The starting design was a 65-residue minibinder that laid two helices across the strands of its target, a nuclear transport factor 2 family protein from the Terrabacteria group, or possibly one domain of it. All structures here were predicted, and every judgement of binding was inferred from them, with nothing measured.

Target sequence: MTAEEMRDCIRQAAQACREKDAIAFSRLFLPDAEVVLSNGACLVGRAEIARVTAAYFERCGEIAIAIHHIVVEGNSAVVEWSWQEGTLTENAIAIDFRSGAIAAWREYRR

Starting design: RRHSRRSERELARFFRHFARLFKRLLRSGNIDEARRLLRIVARQVDDPGFLRRFLEMAEREMARQ

The two are predicted to dock like this:
């Protein structure tokens, strides 16, 4: 993937979250992708990512996301963004890409 | 303050990912982006030991230039 394609993928992930569209979010991932959430929970595979994300979106309020910066190099990225659903949190997300989609997504929240 | 084992594992994976990206940025000559990565680490991590180890790694990598 080009650097621009990686940035576009990350913007699409943010938009899917804003729209609470768990299917659109999960389709950005490889079938065998791994997600590690800020609470340490590990999700493996697109189906689990979709299911857990959908359950989360049903419980949360309106989501606002501001992307501050996206660092890209090779097939890796780091995203810095604010996430707000009432309380505002600052997050870093480590992302690896493979074969044109997200292979790994690991969240760290301060 | 309590530290969970899961939290330590998460920090280790974070360290490996950010260190790999930092080294690649240096090798490609993207020094400004490498410095931004350091600022992101410092902002997002409140473990002083982690930050010290990351900065020591960064200094070693920069010295290899």
């Amino acid at each position: 993937m080009t650097a621009e394609e990686m940035r576009d993928c990350i913007r699409q992930a943010a938009q899917a979250c804003r729209e609470k569209d768990a299917i659109a979010f999960s389709r950005l991932f490889l079938p065998d992708a791994e997600v590690v959430l800020s609470n340490g929970a590990c999700l493996v595979g697109r189906a689990e990512i979709a299911r857990v994300t959908a359950a989360y979106f049903e419980r949360c309020g309106e989501i606002a996301i501001a992307i501050h910066h996206i660092v890209v190099e090779g097939n890796s990225a780091v995203v810095e963004w604010s996430w707000q659903e009432g309380t505002l949190t600052e997050n870093a997300i480590a992302i690896d890409f493979r074969s044109g989609a997200i292979a790994a997504w690991r969240e760290y929240r301060r | 303050r309590r530290h969970s084992r899961r939290s330590e594992r998460e920090l280790a994976r974070f360290f490996r990912h950010f260190a790999r990206l930092f080294k690649r940025l240096l090798r490609s000559g993207n020094i400004d982006e490498a410095r931004r990565l350091l600022r992101i680490v410092a902002r997002q991590v409140d473990d002083p030991g982690f930050l010290r180890r990351f900065l020591e790694m960064a200094e070693r990598e920069m010295a290899r230039q």

The binder's first helix ran from the target's Tyr108 past Ala94 and Val78 to Glu73. Its second lay over the target's His69, Val78, Glu80 and residues 90 to 92. Each step altered the parent sequence, the best design so far, and was compared with it.

The first step swapped arginine 20 to isoleucine, replacing a first-helix residue that formed a salt bridge with the target's Asp96. The variant was predicted to bind more weakly. Ile20 made no lasting contact, and the binder's His17 lost its hydrogen bond to the backbone of target Ala77. A short hydrocarbon presumably could not replace the charge pair.

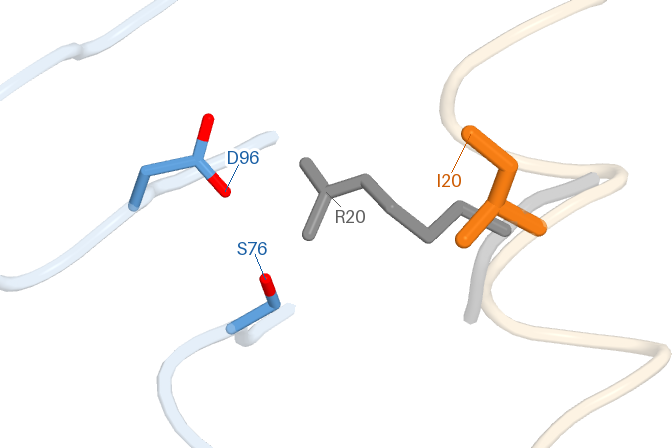
Arginine 20 to isoleucine near target Ser76 and Asp96, with the old side chain gray, the new one orange and target residues blue. The close-ups each come from a single predicted structure, whose polar contacts are dashed; the text goes by what most predictions agree on, which may be fewer bonds.

Further along that helix, leucine 25, which rested against the target's Glu73, was changed to asparagine. Predicted binding weakened. Asn25 only grazed target residues 71 to 73, and the binder's His17 again lost its backbone hydrogen bond. The amide probably lacked the shape and nonpolar surface to fill leucine's place.

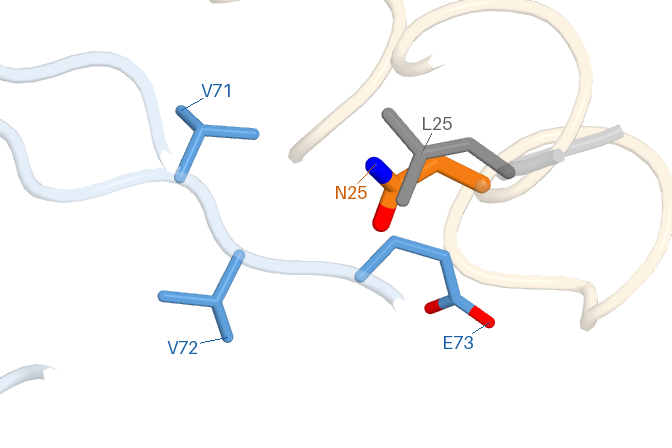
Leucine 25 to asparagine, with target Val71, Val72 and Glu73.

Histidine 17 to lysine altered the residue that bonded to the target's Ala77 backbone and lay against Ala94 and Ile95. This design was predicted to bind about as tightly as the parent sequence, which was retained. Lys17 kept the Ala94 contact and formed a salt bridge with Asp96, apparently trading one polar interaction for another of similar worth.

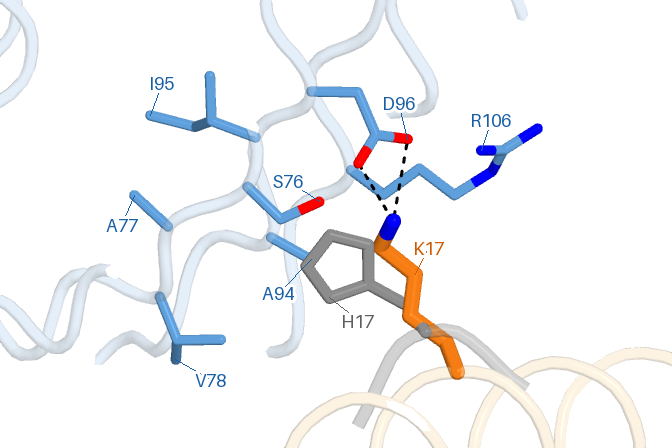
Histidine 17 to lysine, with target Ala77, Ala94, Ile95 and Asp96.

Arginine 20 to tyrosine returned to the partner of the target's Asp96. The variant was expected to bind more weakly. Tyr20 found no stable contact, and the binder's His17 lost its hold on target Ala77 and Ile95. With both uncharged replacements faring poorly, the missing salt bridge was the likeliest cause.

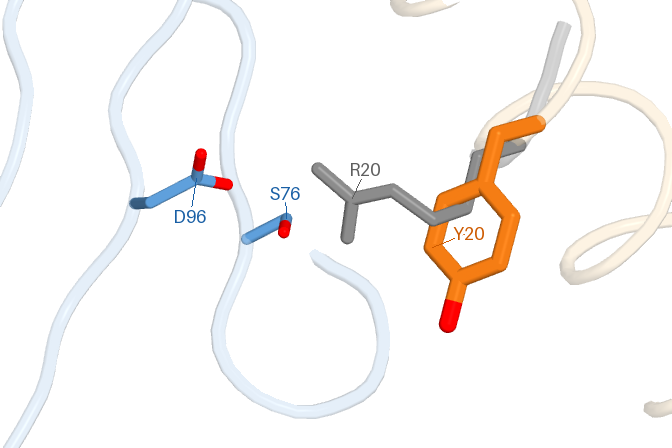
Arginine 20 to tyrosine, with target Ser76 and Asp96.

Next came leucine 25 to serine, at the contact with the target's Glu73. Binding was predicted to be much weaker, and the binder could not be placed reliably. Serine removes most of leucine's bulk, which may have supported the binder's helices as well as the interface.

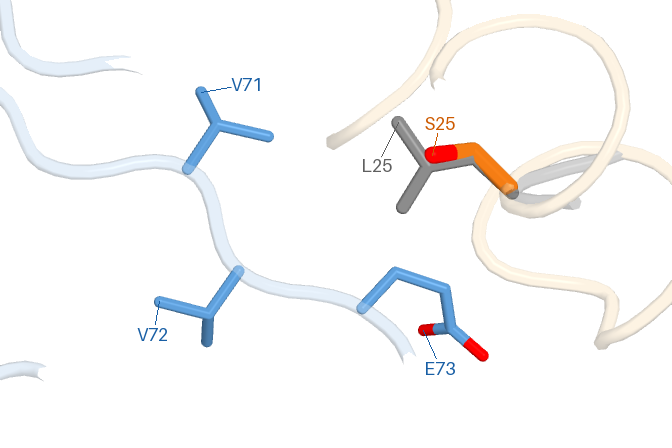
Leucine 25 to serine, laid onto the earlier design's pose, with target Val71, Val72 and Glu73.

One helical turn away, leucine 21 sat against the target's Glu73, Ala77 and Val78, and it was swapped to histidine. The variant was predicted to bind far more weakly. No dependable complex emerged, suggesting that a flat, polar ring suited this largely nonpolar patch poorly.

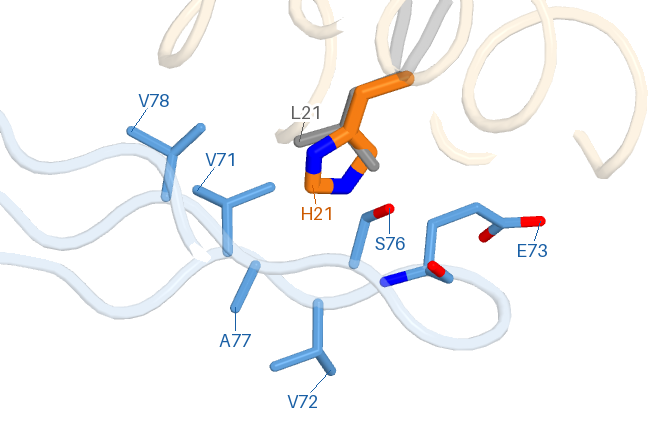
Leucine 21 to histidine, with target Glu73, Ala77 and Val78.

Serine 28 to arginine replaced a hydrogen-bond partner of the target's Glu73 at the end of the first helix. Predicted binding was essentially unchanged, and the parent sequence stayed. Arg28 formed a salt bridge with Glu73, but the binder's Asn30 lost its hydrogen bond to the same glutamate, so gain and loss may have cancelled.

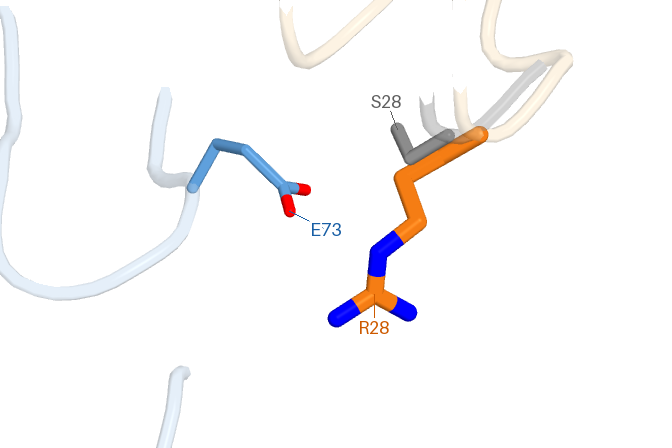
Serine 28 to arginine, with target Glu73.

Early in that helix, glutamate 10, which only brushed the target's Tyr108, became asparagine. The swap made little difference to predicted binding and was not kept. Asn10 lay loosely near target Val36, Leu37 and Glu107, although the binder's Asp46 gained hydrogen bonds to Tyr108. Neither polar side chain seemed to contribute much at position 10.

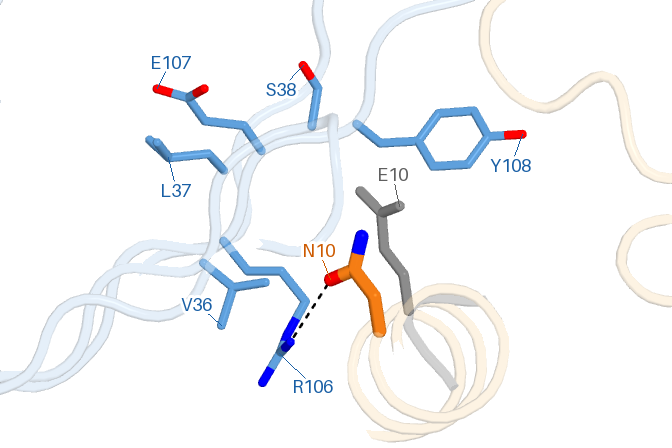
Glutamate 10 to asparagine, with target Val36, Leu37, Glu107 and Tyr108.

Valine 45 to threonine changed a loop residue, just past the second helix, that leaned on the target's Tyr108. The design was predicted to bind more weakly, and its position on the target became uncertain. Threonine has nearly valine's shape, so the likely cost was a hydroxyl where a methyl group had been.

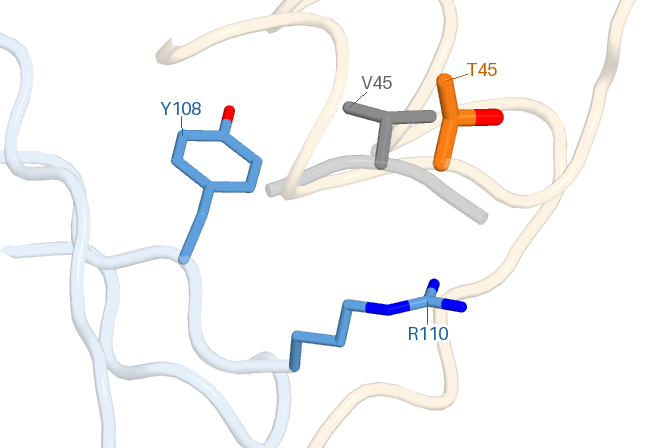
Valine 45 to threonine, with target Tyr108 and Arg110.

One step combined arginine 13 to valine with glutamine 44 to glutamate. Arg13 had pressed against the target's Arg106 despite their like charges, while Gln44 lay on target Glu90, Asn91 and Ala92. Together the swaps weakened predicted binding. Val13 had no consistent partner, and Glu44 left Glu90 while bonding to the target's Arg110 backbone. Lost packing or an acid near the target's glutamates could have been responsible, but the two swaps could not be separated.

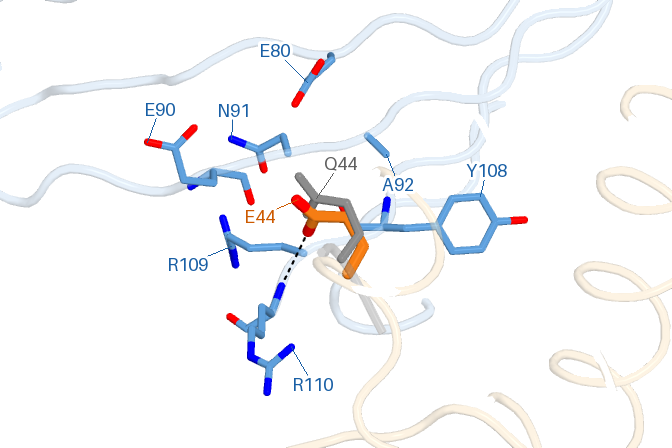
Glutamine 44 to glutamate, with target Glu80, Glu90, Asn91, Ala92 and Arg110.

Another pair was arginine 6 to tyrosine and arginine 13 to glutamate. Arg6, in the opening loop, had touched the target's Gly40, and Arg13 faced its Arg106. This variant was predicted to bind more tightly and became the parent sequence. Tyr6 lay against target Tyr108 and hydrogen-bonded to the backbone of Glu107 and Arg109, while Glu13 formed a salt bridge with Arg106. Better anchoring of the loop and relief of charge repulsion were both plausible, though this step could not divide the credit.

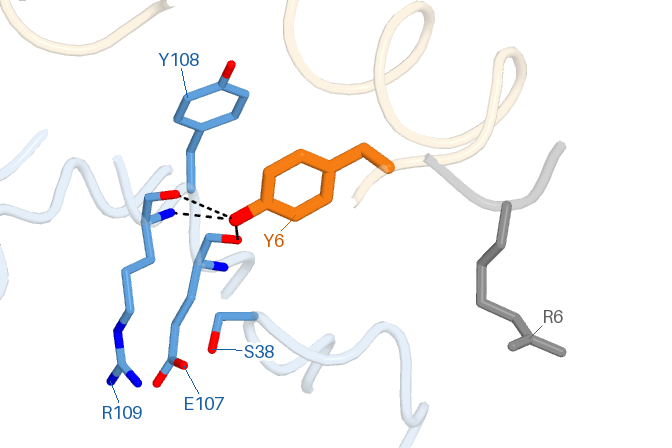
Arginine 6 to tyrosine, with the old binder laid onto the new pose, beside target Glu107, Tyr108 and Arg109.

Histidine 17 to arginine was then paired with isoleucine 40 to glutamate. His17 had engaged the target's Ala77, Ala94 and Ile95, and Ile40, in the second helix, had covered target Val78 and Glu80. Far weaker binding was predicted, with no trustworthy placement of the binder. An acid beside Glu80 was a reasonable suspect, since position 17 had tolerated lysine, but the bulkier arginine could also have interfered.

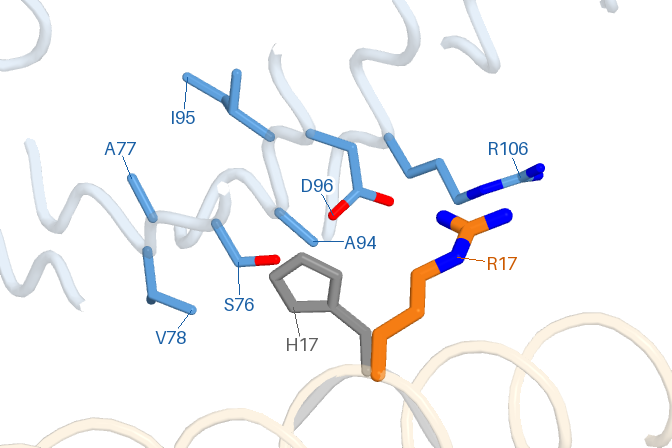
Histidine 17 to arginine, laid onto the earlier design's pose, with target Ala77, Ala94, Ile95 and Asp96.

Glutamine 44 to tyrosine replaced a residue that now hydrogen-bonded to the target's Glu80 besides touching residues 90 to 92. The design was predicted to bind more tightly, and the swap was carried forward. Tyr44 spread across target Glu80, Glu90, Asn91, Ala92, Arg109 and Arg110 and bonded to the Asn91 backbone. Its ring probably covered more of this broad patch while keeping a polar group and adding no charge.

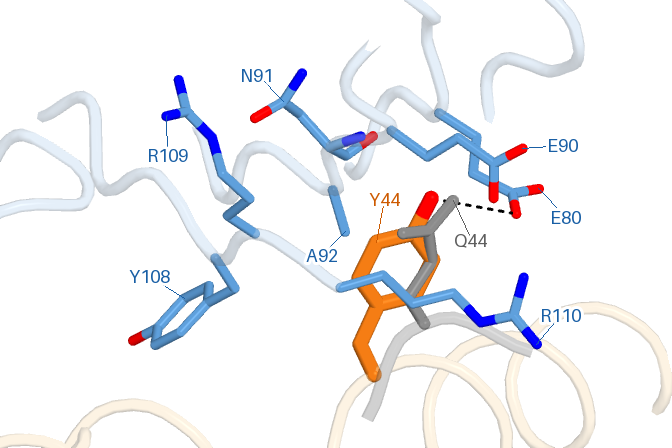
Glutamine 44 to tyrosine, with target Glu80, Glu90, Asn91, Ala92, Arg109 and Arg110.

In the new parent sequence, leucine 25 touched both Val71 and Glu73 of the target, and it was swapped to tyrosine. Predicted binding fell sharply, and no reliable arrangement was found. Since smaller polar residues had also fared poorly, the site appeared to need a close nonpolar fit.

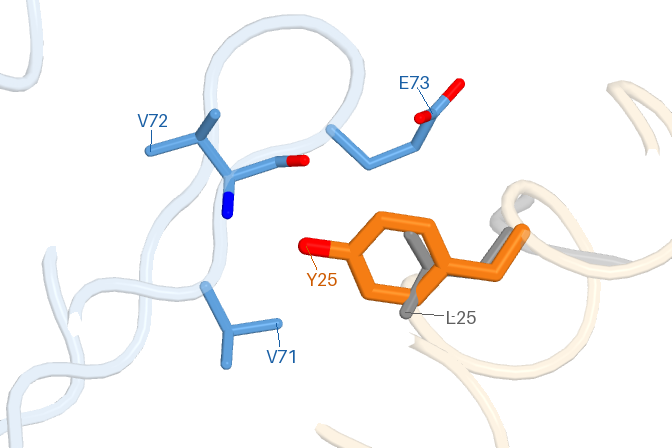
Leucine 25 to tyrosine, with target Val71, Val72 and Glu73.

Phenylalanine 14 to tyrosine came together with leucine 37 to histidine. Phe14, in the first helix, had rested on the target's Tyr108, and Leu37, in the second, on its Val78. The pair was expected to bind much more weakly, and the complex was poorly defined. Both swaps put polar groups into nonpolar contacts, and either might have been disruptive.

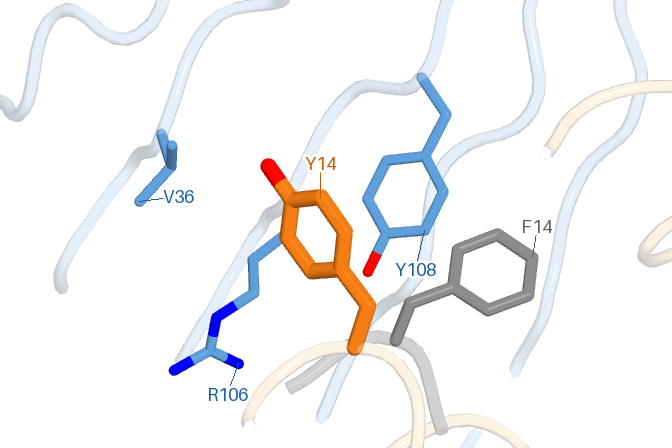
Phenylalanine 14 to tyrosine, with target Val36, Arg106 and Tyr108.

Arginine 2 to lysine, at a loop position with no regular target contact, accompanied leucine 25 to methionine, beside the target's Val71 and Glu73. The variant was predicted to bind far more weakly. Lys2 remained free and Met25 kept both neighbors, while the binder's Tyr6, His17 and Leu21 shed contacts and its Phe18 and Arg36 gained some. These shifts did not explain so large a drop. A need for leucine's branched shape would fit every variant at position 25, though methionine was not tested alone.

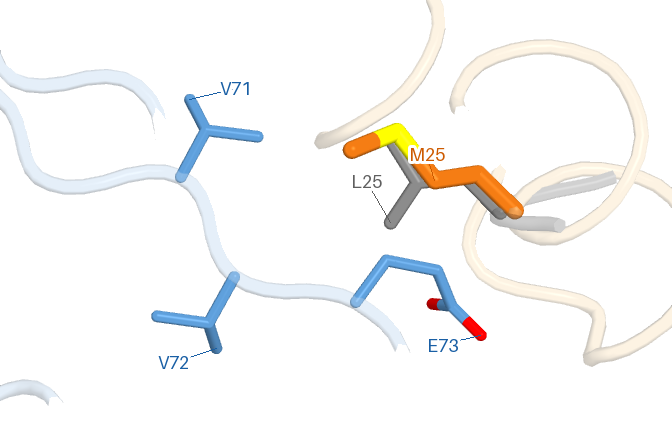
Leucine 25 to methionine, with target Val71, Val72 and Glu73.

Glutamate 13 to arginine restored the original residue at a position that by now only lightly touched the target's Arg106 and Tyr108. The reversal was predicted to bind more weakly. Arg13 reached a salt bridge with target Glu34 but again crowded Arg106, and the repulsion apparently outweighed the new pair. This single swap showed that glutamate was favored here in its own right.

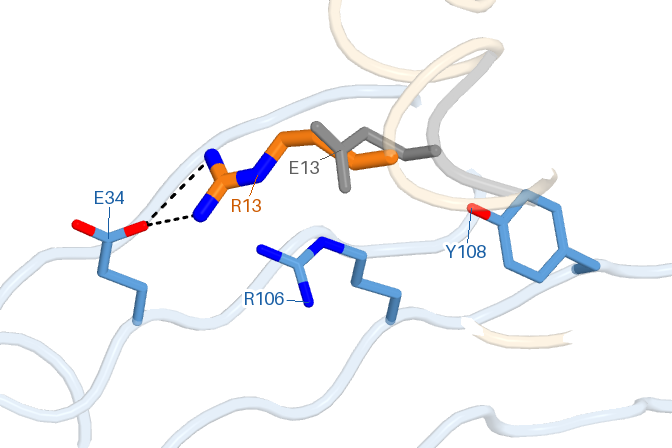
Glutamate 13 to arginine, with target Glu34, Arg106 and Tyr108.

Glutamate 10 to isoleucine changed a side chain that skimmed the target's Val36, Gly40 and Tyr108. Tighter binding was predicted, and the swap was kept. Ile10 settled against target Val36 and Cys42, and the binder's Arg5 gained contacts with target Ser38 and Asn39, although its Tyr44 lost the bond to Asn91. A branched hydrocarbon seemed to use a nonpolar patch that neither glutamate nor asparagine had filled.

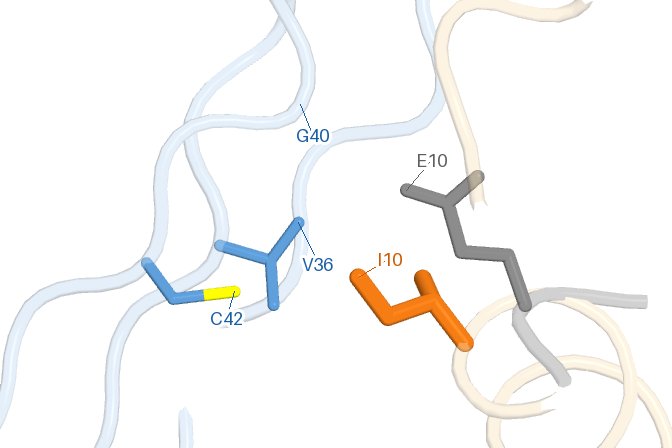
Glutamate 10 to isoleucine, with target Val36, Gly40 and Cys42.

That design was the best overall. Carrying Tyr6, Ile10, Glu13 and Tyr44, it was predicted to bind far more tightly than the starting design, with a confidently modelled interface.

Final design: RRHSRYSERILAEFFRHFARLFKRLLRSGNIDEARRLLRIVARYVDDPGFLRRFLEMAEREMARQ

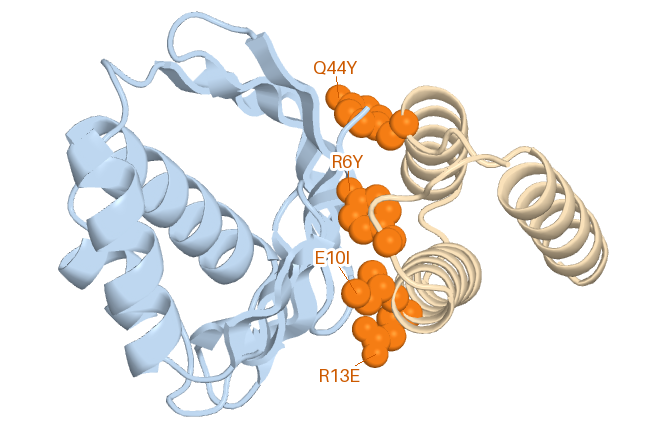
The whole final complex, with the target pale blue, the binder pale orange and the side chains that differ from the start as orange spheres.

Taken together, the predictions favored closely fitted nonpolar side chains along the target's strands. The binder's Leu21 and Leu25 covered the region around target Val71 and Glu73, its Ile10 met Val36 and Cys42, and its Val45 met Tyr108. Phe14, Leu37 and Ile40 also belonged to this binder surface, though they were changed only in paired swaps. Tyrosine was favored at position 44, over the target's Glu80 and residues 90 to 92, and was accommodated at position 6, where it could bond to the target's backbone.

Around that surface, the predictions favored an acid at binder position 13, facing the target's Arg106, and arginine at position 20, although its early salt bridge to Asp96 did not persist in the final model. Positions 17 and 28 each accepted an alternative hydrogen-bond donor without gain. They argued against a positive charge beside the target's Arg106, polar replacements at binder positions 21 and 45, uncharged ones at position 20, and every tested departure from leucine at position 25.